Mutating a minibinder against a pyridoxamine 5'-phosphate oxidase domain protein

The target is a pyridoxamine 5'-phosphate oxidase N-terminal domain-containing protein from Actinomycetota.

Target sequence: MTEPLPANVRAFVEAQPVGILATTRPDGSIRQSLVYHVLDGDRIEISTLGSRAKARDVARIGRASYCVPAHERPFASVTLEGPARIVTEGAGAITTALFGKIFGTPPDPPLTDEAVAAMDRVILELTVARAYGASYLPED

Starting binder sequence: SALRRLYRRERRSLSRELRERGVSPEQRRVLRSILRIEYRRLAARVRDDGSAAARERAERRLRTKSSLLKNAHDEMQ

All structures and outcomes are computed rather than measured, with each effect judged by a score for the predicted interface.

The first candidate changes the binder from R to E at position 41 and scores about the same, so the starting design remains the parent sequence. The arginine, in helix 2, only grazes target T105, and the glutamate makes no lasting contact. Binder E75 also stops packing against target Y36. Position 41 seems too peripheral for a charge reversal to matter much.

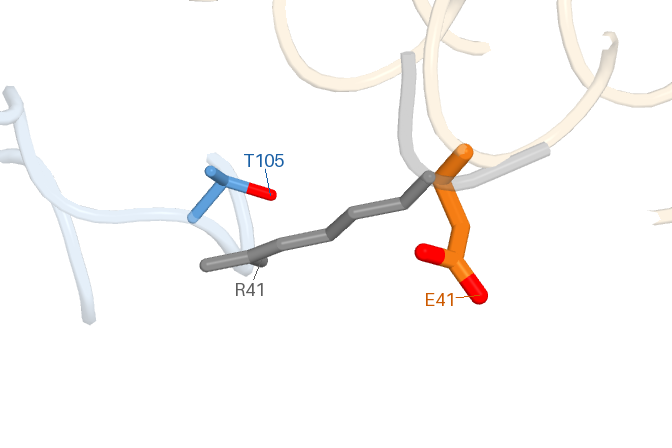
R to E at position 41, with the old side chain in gray, the new one in orange and target T105 in blue. Throughout, dashed lines are the polar contacts of just the one model drawn; the discussion ignores those that don't recur across predictions.

E to A at position 75 is superior by the score and becomes the parent sequence. The glutamate, in helix 3, lies against target Y36 and hydrogen bonds to it. Alanine gives up that bond but packs against target L34 and Y36, while binder A72 and M76 now reach Y36 too. Removing a long, charged side chain probably lets the helix settle against the aromatic ring.

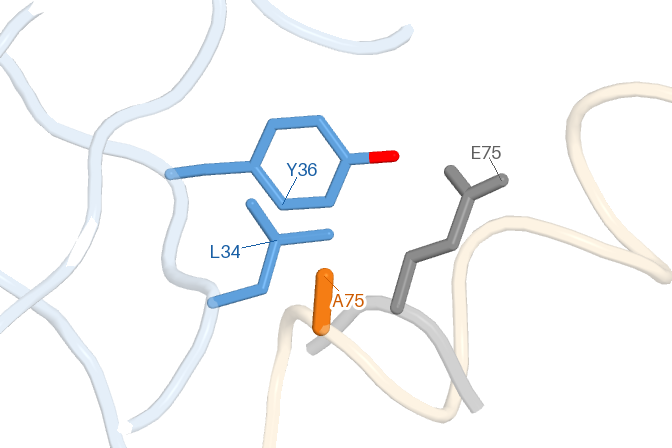
E to A at position 75, with target L34 and Y36.

Combining E to K at position 38 with L to S at position 69 gives a far inferior score, and both are dropped. The glutamate in helix 2 only brushes target T105, whereas the lysine rests on target F103. In helix 3, the leucine's packing against F103 gives way to a serine that hardly reaches target D120. The binder shifts, its I34 leaves T105, and its K65 loses hydrogen bonds to T105 and the F103 backbone. Either the new positive charge or the lost hydrophobic cover could be responsible.

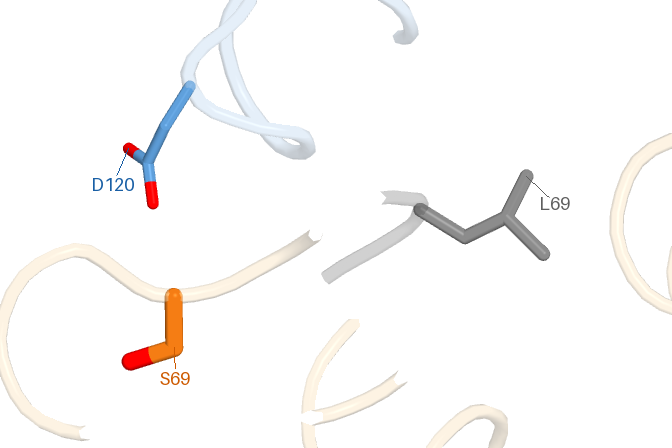
L to S at position 69 near target D120, with the old binder laid onto the new pose.

V to I at position 30 together with E to K at position 38 is also far inferior, leaving the parent sequence unchanged. The valine, in helix 2, nestles among target F99, P107, L111 and M119, but the mutant cannot be placed reliably on the target. Isoleucine may crowd that site. Lysine 38 is a suspect too, being shared with the previous candidate, although neither mutation is isolated.

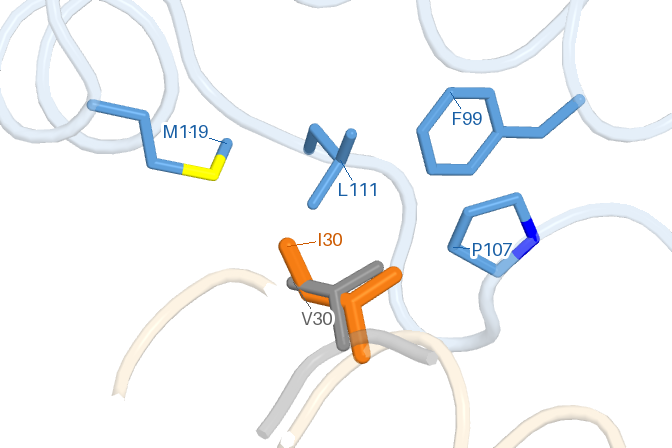
V to I at position 30, with target F99, P107, L111 and M119.

With M to L at position 76, the score is level, and methionine stays. Both residues, at the end of helix 3, pack against target Y36, F99 and F103 and hydrogen bond through their backbone to target R121. Leucine loses target I102, while binder A75 picks up target V35. This aromatic patch appears to accept either hydrophobic side chain.

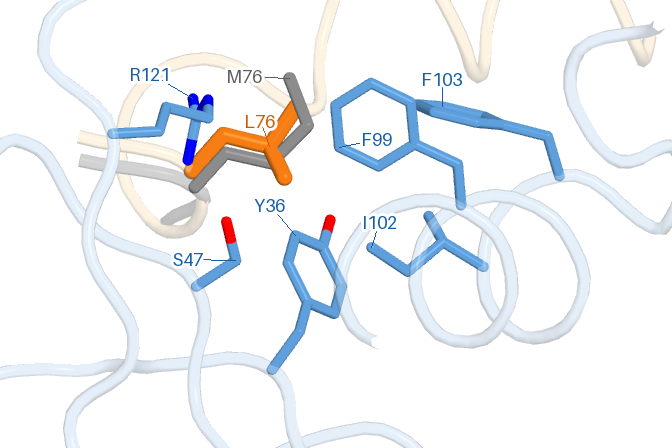
M to L at position 76, with target Y36, F99, I102, F103 and R121.

I to H at position 34 proves far inferior by the score and is discarded. The isoleucine, in helix 2, lies across target F103, T105 and P107. With histidine, no dependable binding arrangement is predicted. A flat, polar ring is plausibly a poor substitute for an aliphatic side chain on this largely nonpolar surface.

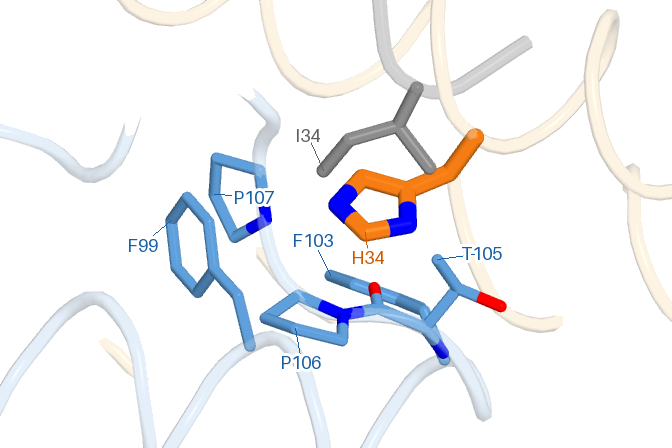
I to H at position 34, with target F99, F103, T105, P106 and P107.

E to A at position 38 makes little difference to the score and is not kept. Both side chains merely skim target T105, and binder E26 gains a contact with target A118. The glutamate's carboxylate apparently contributes little.

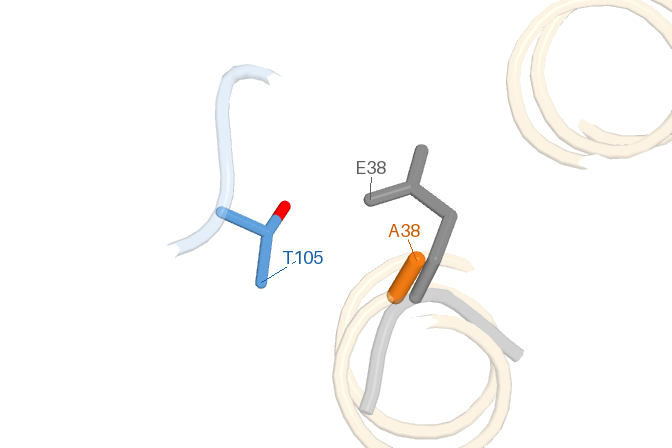
E to A at position 38, with target T105.

A candidate carrying A to I at position 72 and Q to S at position 77 is inferior to the parent sequence and is set aside. Isoleucine keeps the alanine's contacts with target Y36 and F103 and adds I102, but binder M76 loses F103. At the binder's C terminus, serine retains a backbone hydrogen bond to target K54 while losing the one to T48 and the packing against L49. New contacts with target A118, T105 and R121 do not make up the difference. Crowding at 72 and a looser terminus are both possible causes.

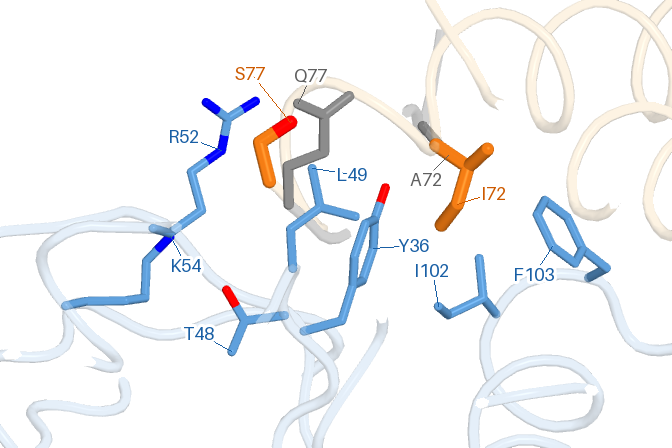
A to I at position 72 and Q to S at position 77, with target Y36, T48, L49, K54, I102 and F103.

For E to Q at position 26, the score is essentially unchanged, so glutamate remains. This residue, early in helix 2, goes from packing against target M119 to lightly touching A118 and M119. Its negative charge seems dispensable.

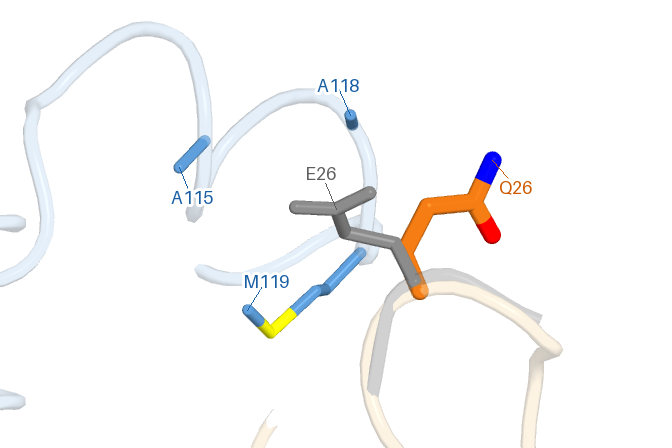
E to Q at position 26, with target A115, A118 and M119.

I to V at position 37 comes out inferior by the score and is rejected. From helix 2, both side chains contact target T105 and D108, and binder E38 even gains a hydrogen bond to T105. Valine is one carbon smaller, but the contacts do not explain the decline.

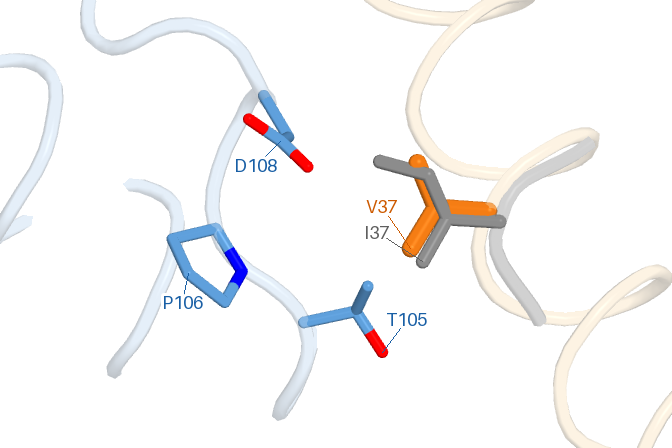
I to V at position 37, with target T105, P106 and D108.

Pairing Q to E at position 27 with I to Q at position 37 yields a superior score, and both enter the parent sequence. Residue 27, in helix 2, still rests on target M119, and its hydrogen bond to target R121 becomes a salt bridge. Glutamine 37 only skirts the target loop that isoleucine packed against. Elsewhere, binder E26 gains target A118 and binder L31 gains target F99, while binder I34 loses T105 and P107 and binder K65 loses its bond to T105. The charge pair is an appealing explanation, but the two mutations cannot be credited separately.

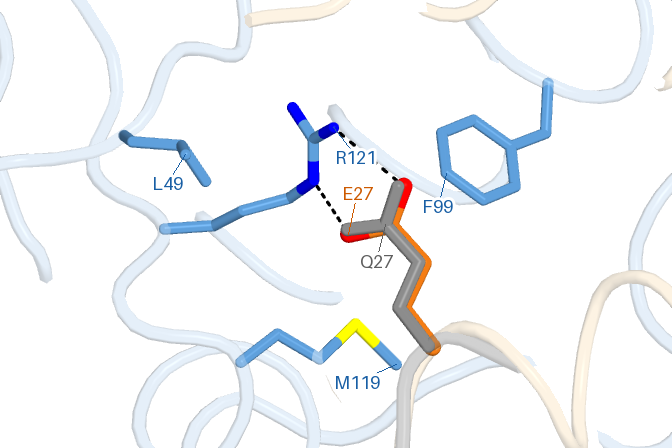
Q to E at position 27, with target L49, F99, M119 and R121.

E to D at position 27 plus I to Q at position 34 is far inferior, and neither is retained. In the parent sequence, E27 pairs with target R121 and I34 covers target F103, whereas the mutant has no trustworthy predicted placement. Aspartate may be too short for the salt bridge. Glutamine may also be too polar for position 34, which would agree with the histidine result.

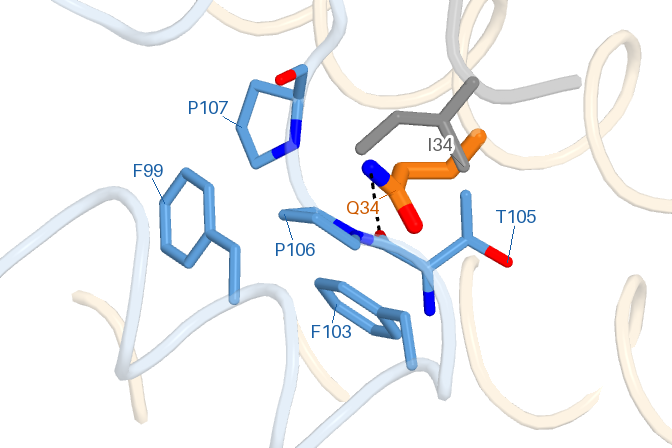
I to Q at position 34, with target F99, F103, T105, P106 and P107.

S to R at position 24 with A to G at position 72 is inferior by the score, so the parent sequence stands. In the loop before helix 2, serine scarcely meets target M119, while arginine packs against it and hydrogen bonds to the target A118 backbone. Glycine replaces the alanine's packing against target Y36 and F103 with a backbone hydrogen bond to Y36. Binder Q77 also loses a backbone bond to target L49. Losing the methyl group, along with glycine's weak helix preference, may outweigh the arginine's contacts, though the effects are not separated.

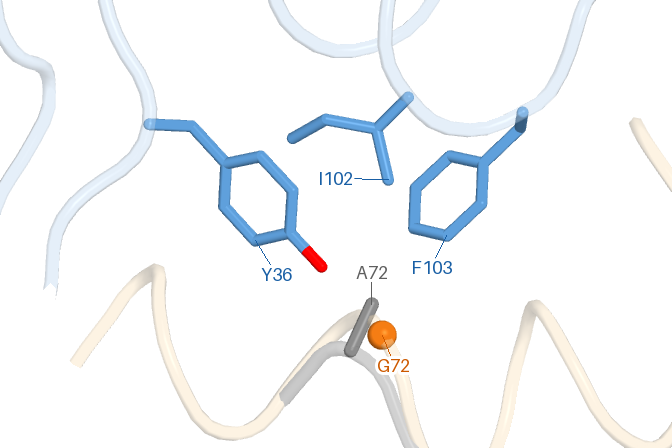
A to G at position 72, with target Y36, I102 and F103.

The mutation E to Y at position 26 gives an inferior score and is dropped. Glutamate contacts target A118 in this parent sequence, and tyrosine lies against target A115 and M119 instead. The bulky ring may fit this edge less well, but the contacts offer no clear reason.

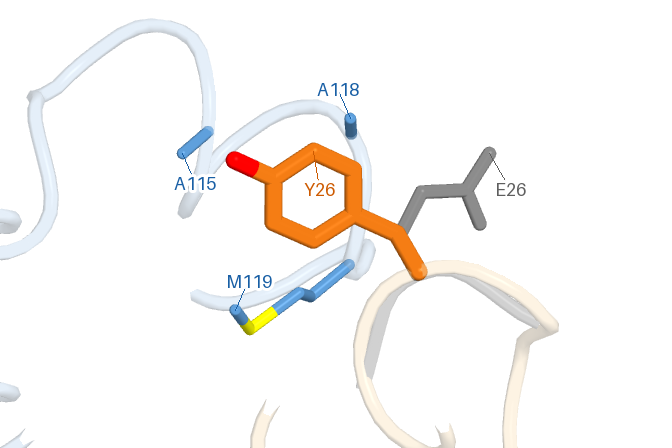
E to Y at position 26, with target A115, A118 and M119.

A to E at position 72 is likewise inferior, and alanine stays. Glutamate packs against target Y36 and hydrogen bonds to it but loses F103, and binder A75 loses target L34. Binder K65 regains its bond to target T105, to no net benefit. As at position 75, close nonpolar packing seems more useful here than a hydrogen bond to the tyrosine.

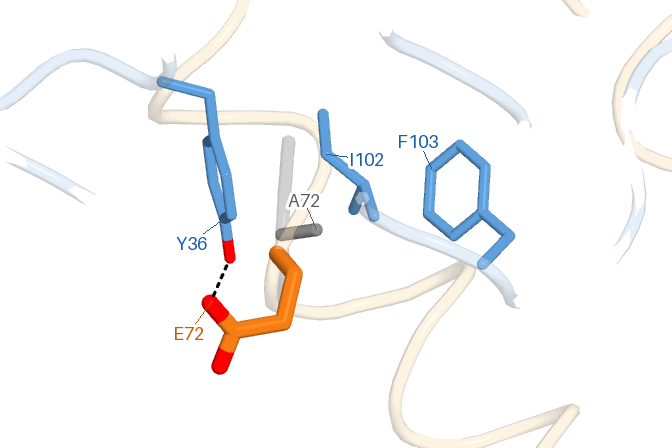
A to E at position 72, with target Y36, I102 and F103.

Changing E to Q at position 38 produces a superior score and a new parent sequence. The glutamate has no persistent contact, whereas glutamine packs against target T105 and hydrogen bonds to both T105 and the target F103 backbone. Binder I34 gains target F99 and P107, and binder Q37 settles onto T105, although binder K65 loses its bond to F103. An amide can donate hydrogen bonds where a carboxylate or an alanine side chain cannot, and it does so without lysine's charge, which probably suits this spot.

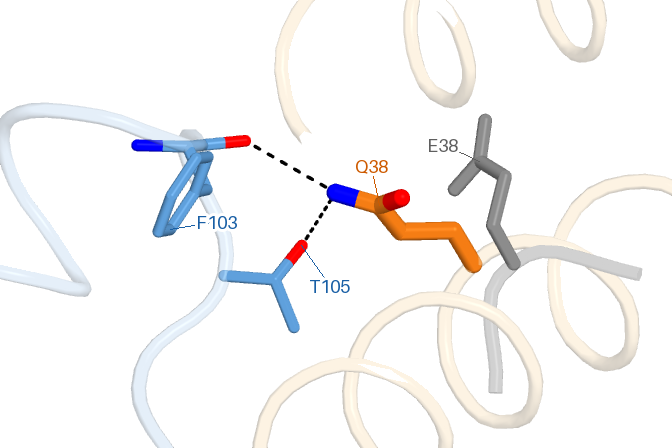
E to Q at position 38, with target F103 and T105.

P to R at position 25 alongside E to L at position 59 scores on a par with the parent sequence, and neither is adopted. These positions, in helices 2 and 3, make no sustained contact with the target before or after, which likely explains the tie.

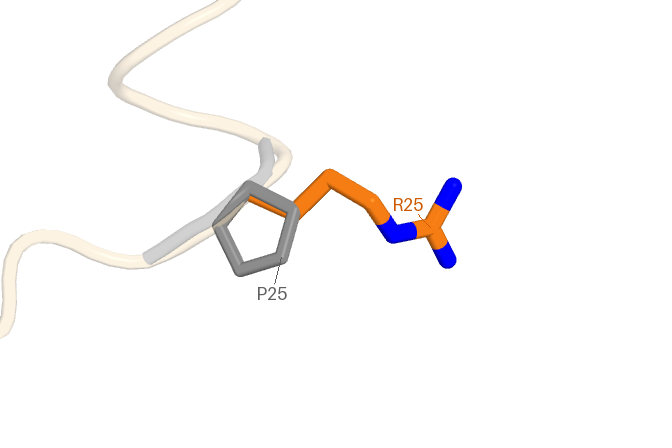
P to R at position 25, with no target residue close enough to be drawn.

E to P at position 26 leaves the score about where it was and is not carried forward. Proline keeps the contact with target A118 and adds M119. It is probably tolerated because it sits in the first turn of the helix, where its missing backbone NH matters little.

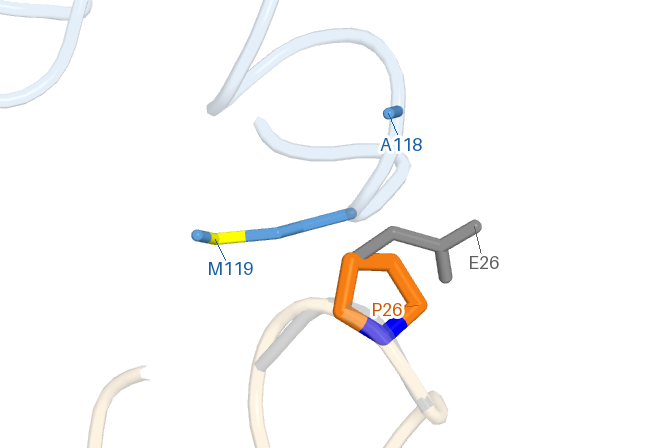
E to P at position 26, with target A118 and M119.

The best design overall carries Q to E at position 27, I to Q at position 37, E to Q at position 38 and E to A at position 75. It is far superior to the start by the score, and its interface is predicted with confidence.

Final binder sequence: SALRRLYRRERRSLSRELRERGVSPEERRVLRSILRQQYRRLAARVRDDGSAAARERAERRLRTKSSLLKNAHDAMQ

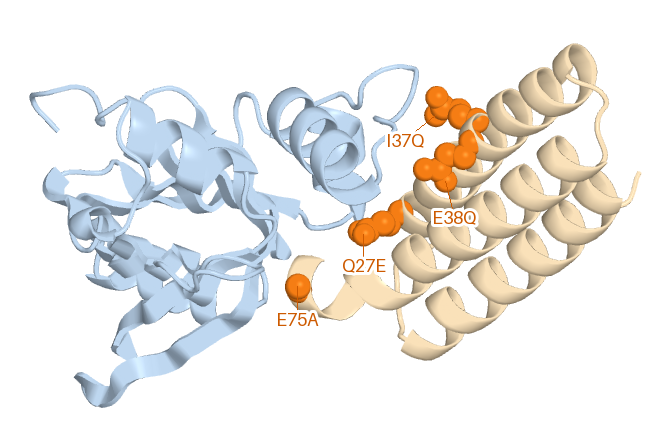
The whole final complex, with the target in pale blue, the binder in pale orange and side chains that differ from the start as orange spheres.

For this target, the predictions favor hydrophobic cover over F99 and F103, supplied by binder V30, L31 and I34 from helix 2 and L68, L69, A72 and M76 from helix 3. Leucine serves about equally at 76. Beside target Y36, they favor alanine at binder positions 72 and 75. Around that core, the preferred design has glutamine at 38 bonding to target T105 and the F103 backbone, glutamate at 27 pairing with target R121, and a terminal Q77 whose backbone bonds to target T48, R52 and K54. The gain with glutamate 27 is seen only together with glutamine 37.

The predictions argue against histidine at binder position 34, and probably other polar residues there, as well as glutamate at 72 or 75, tyrosine at 26 and valine at 37. Lysine at 38, serine at 69, isoleucine at 30, aspartate at 27 and glycine or isoleucine at 72 also deserve caution, although each appears only alongside another mutation.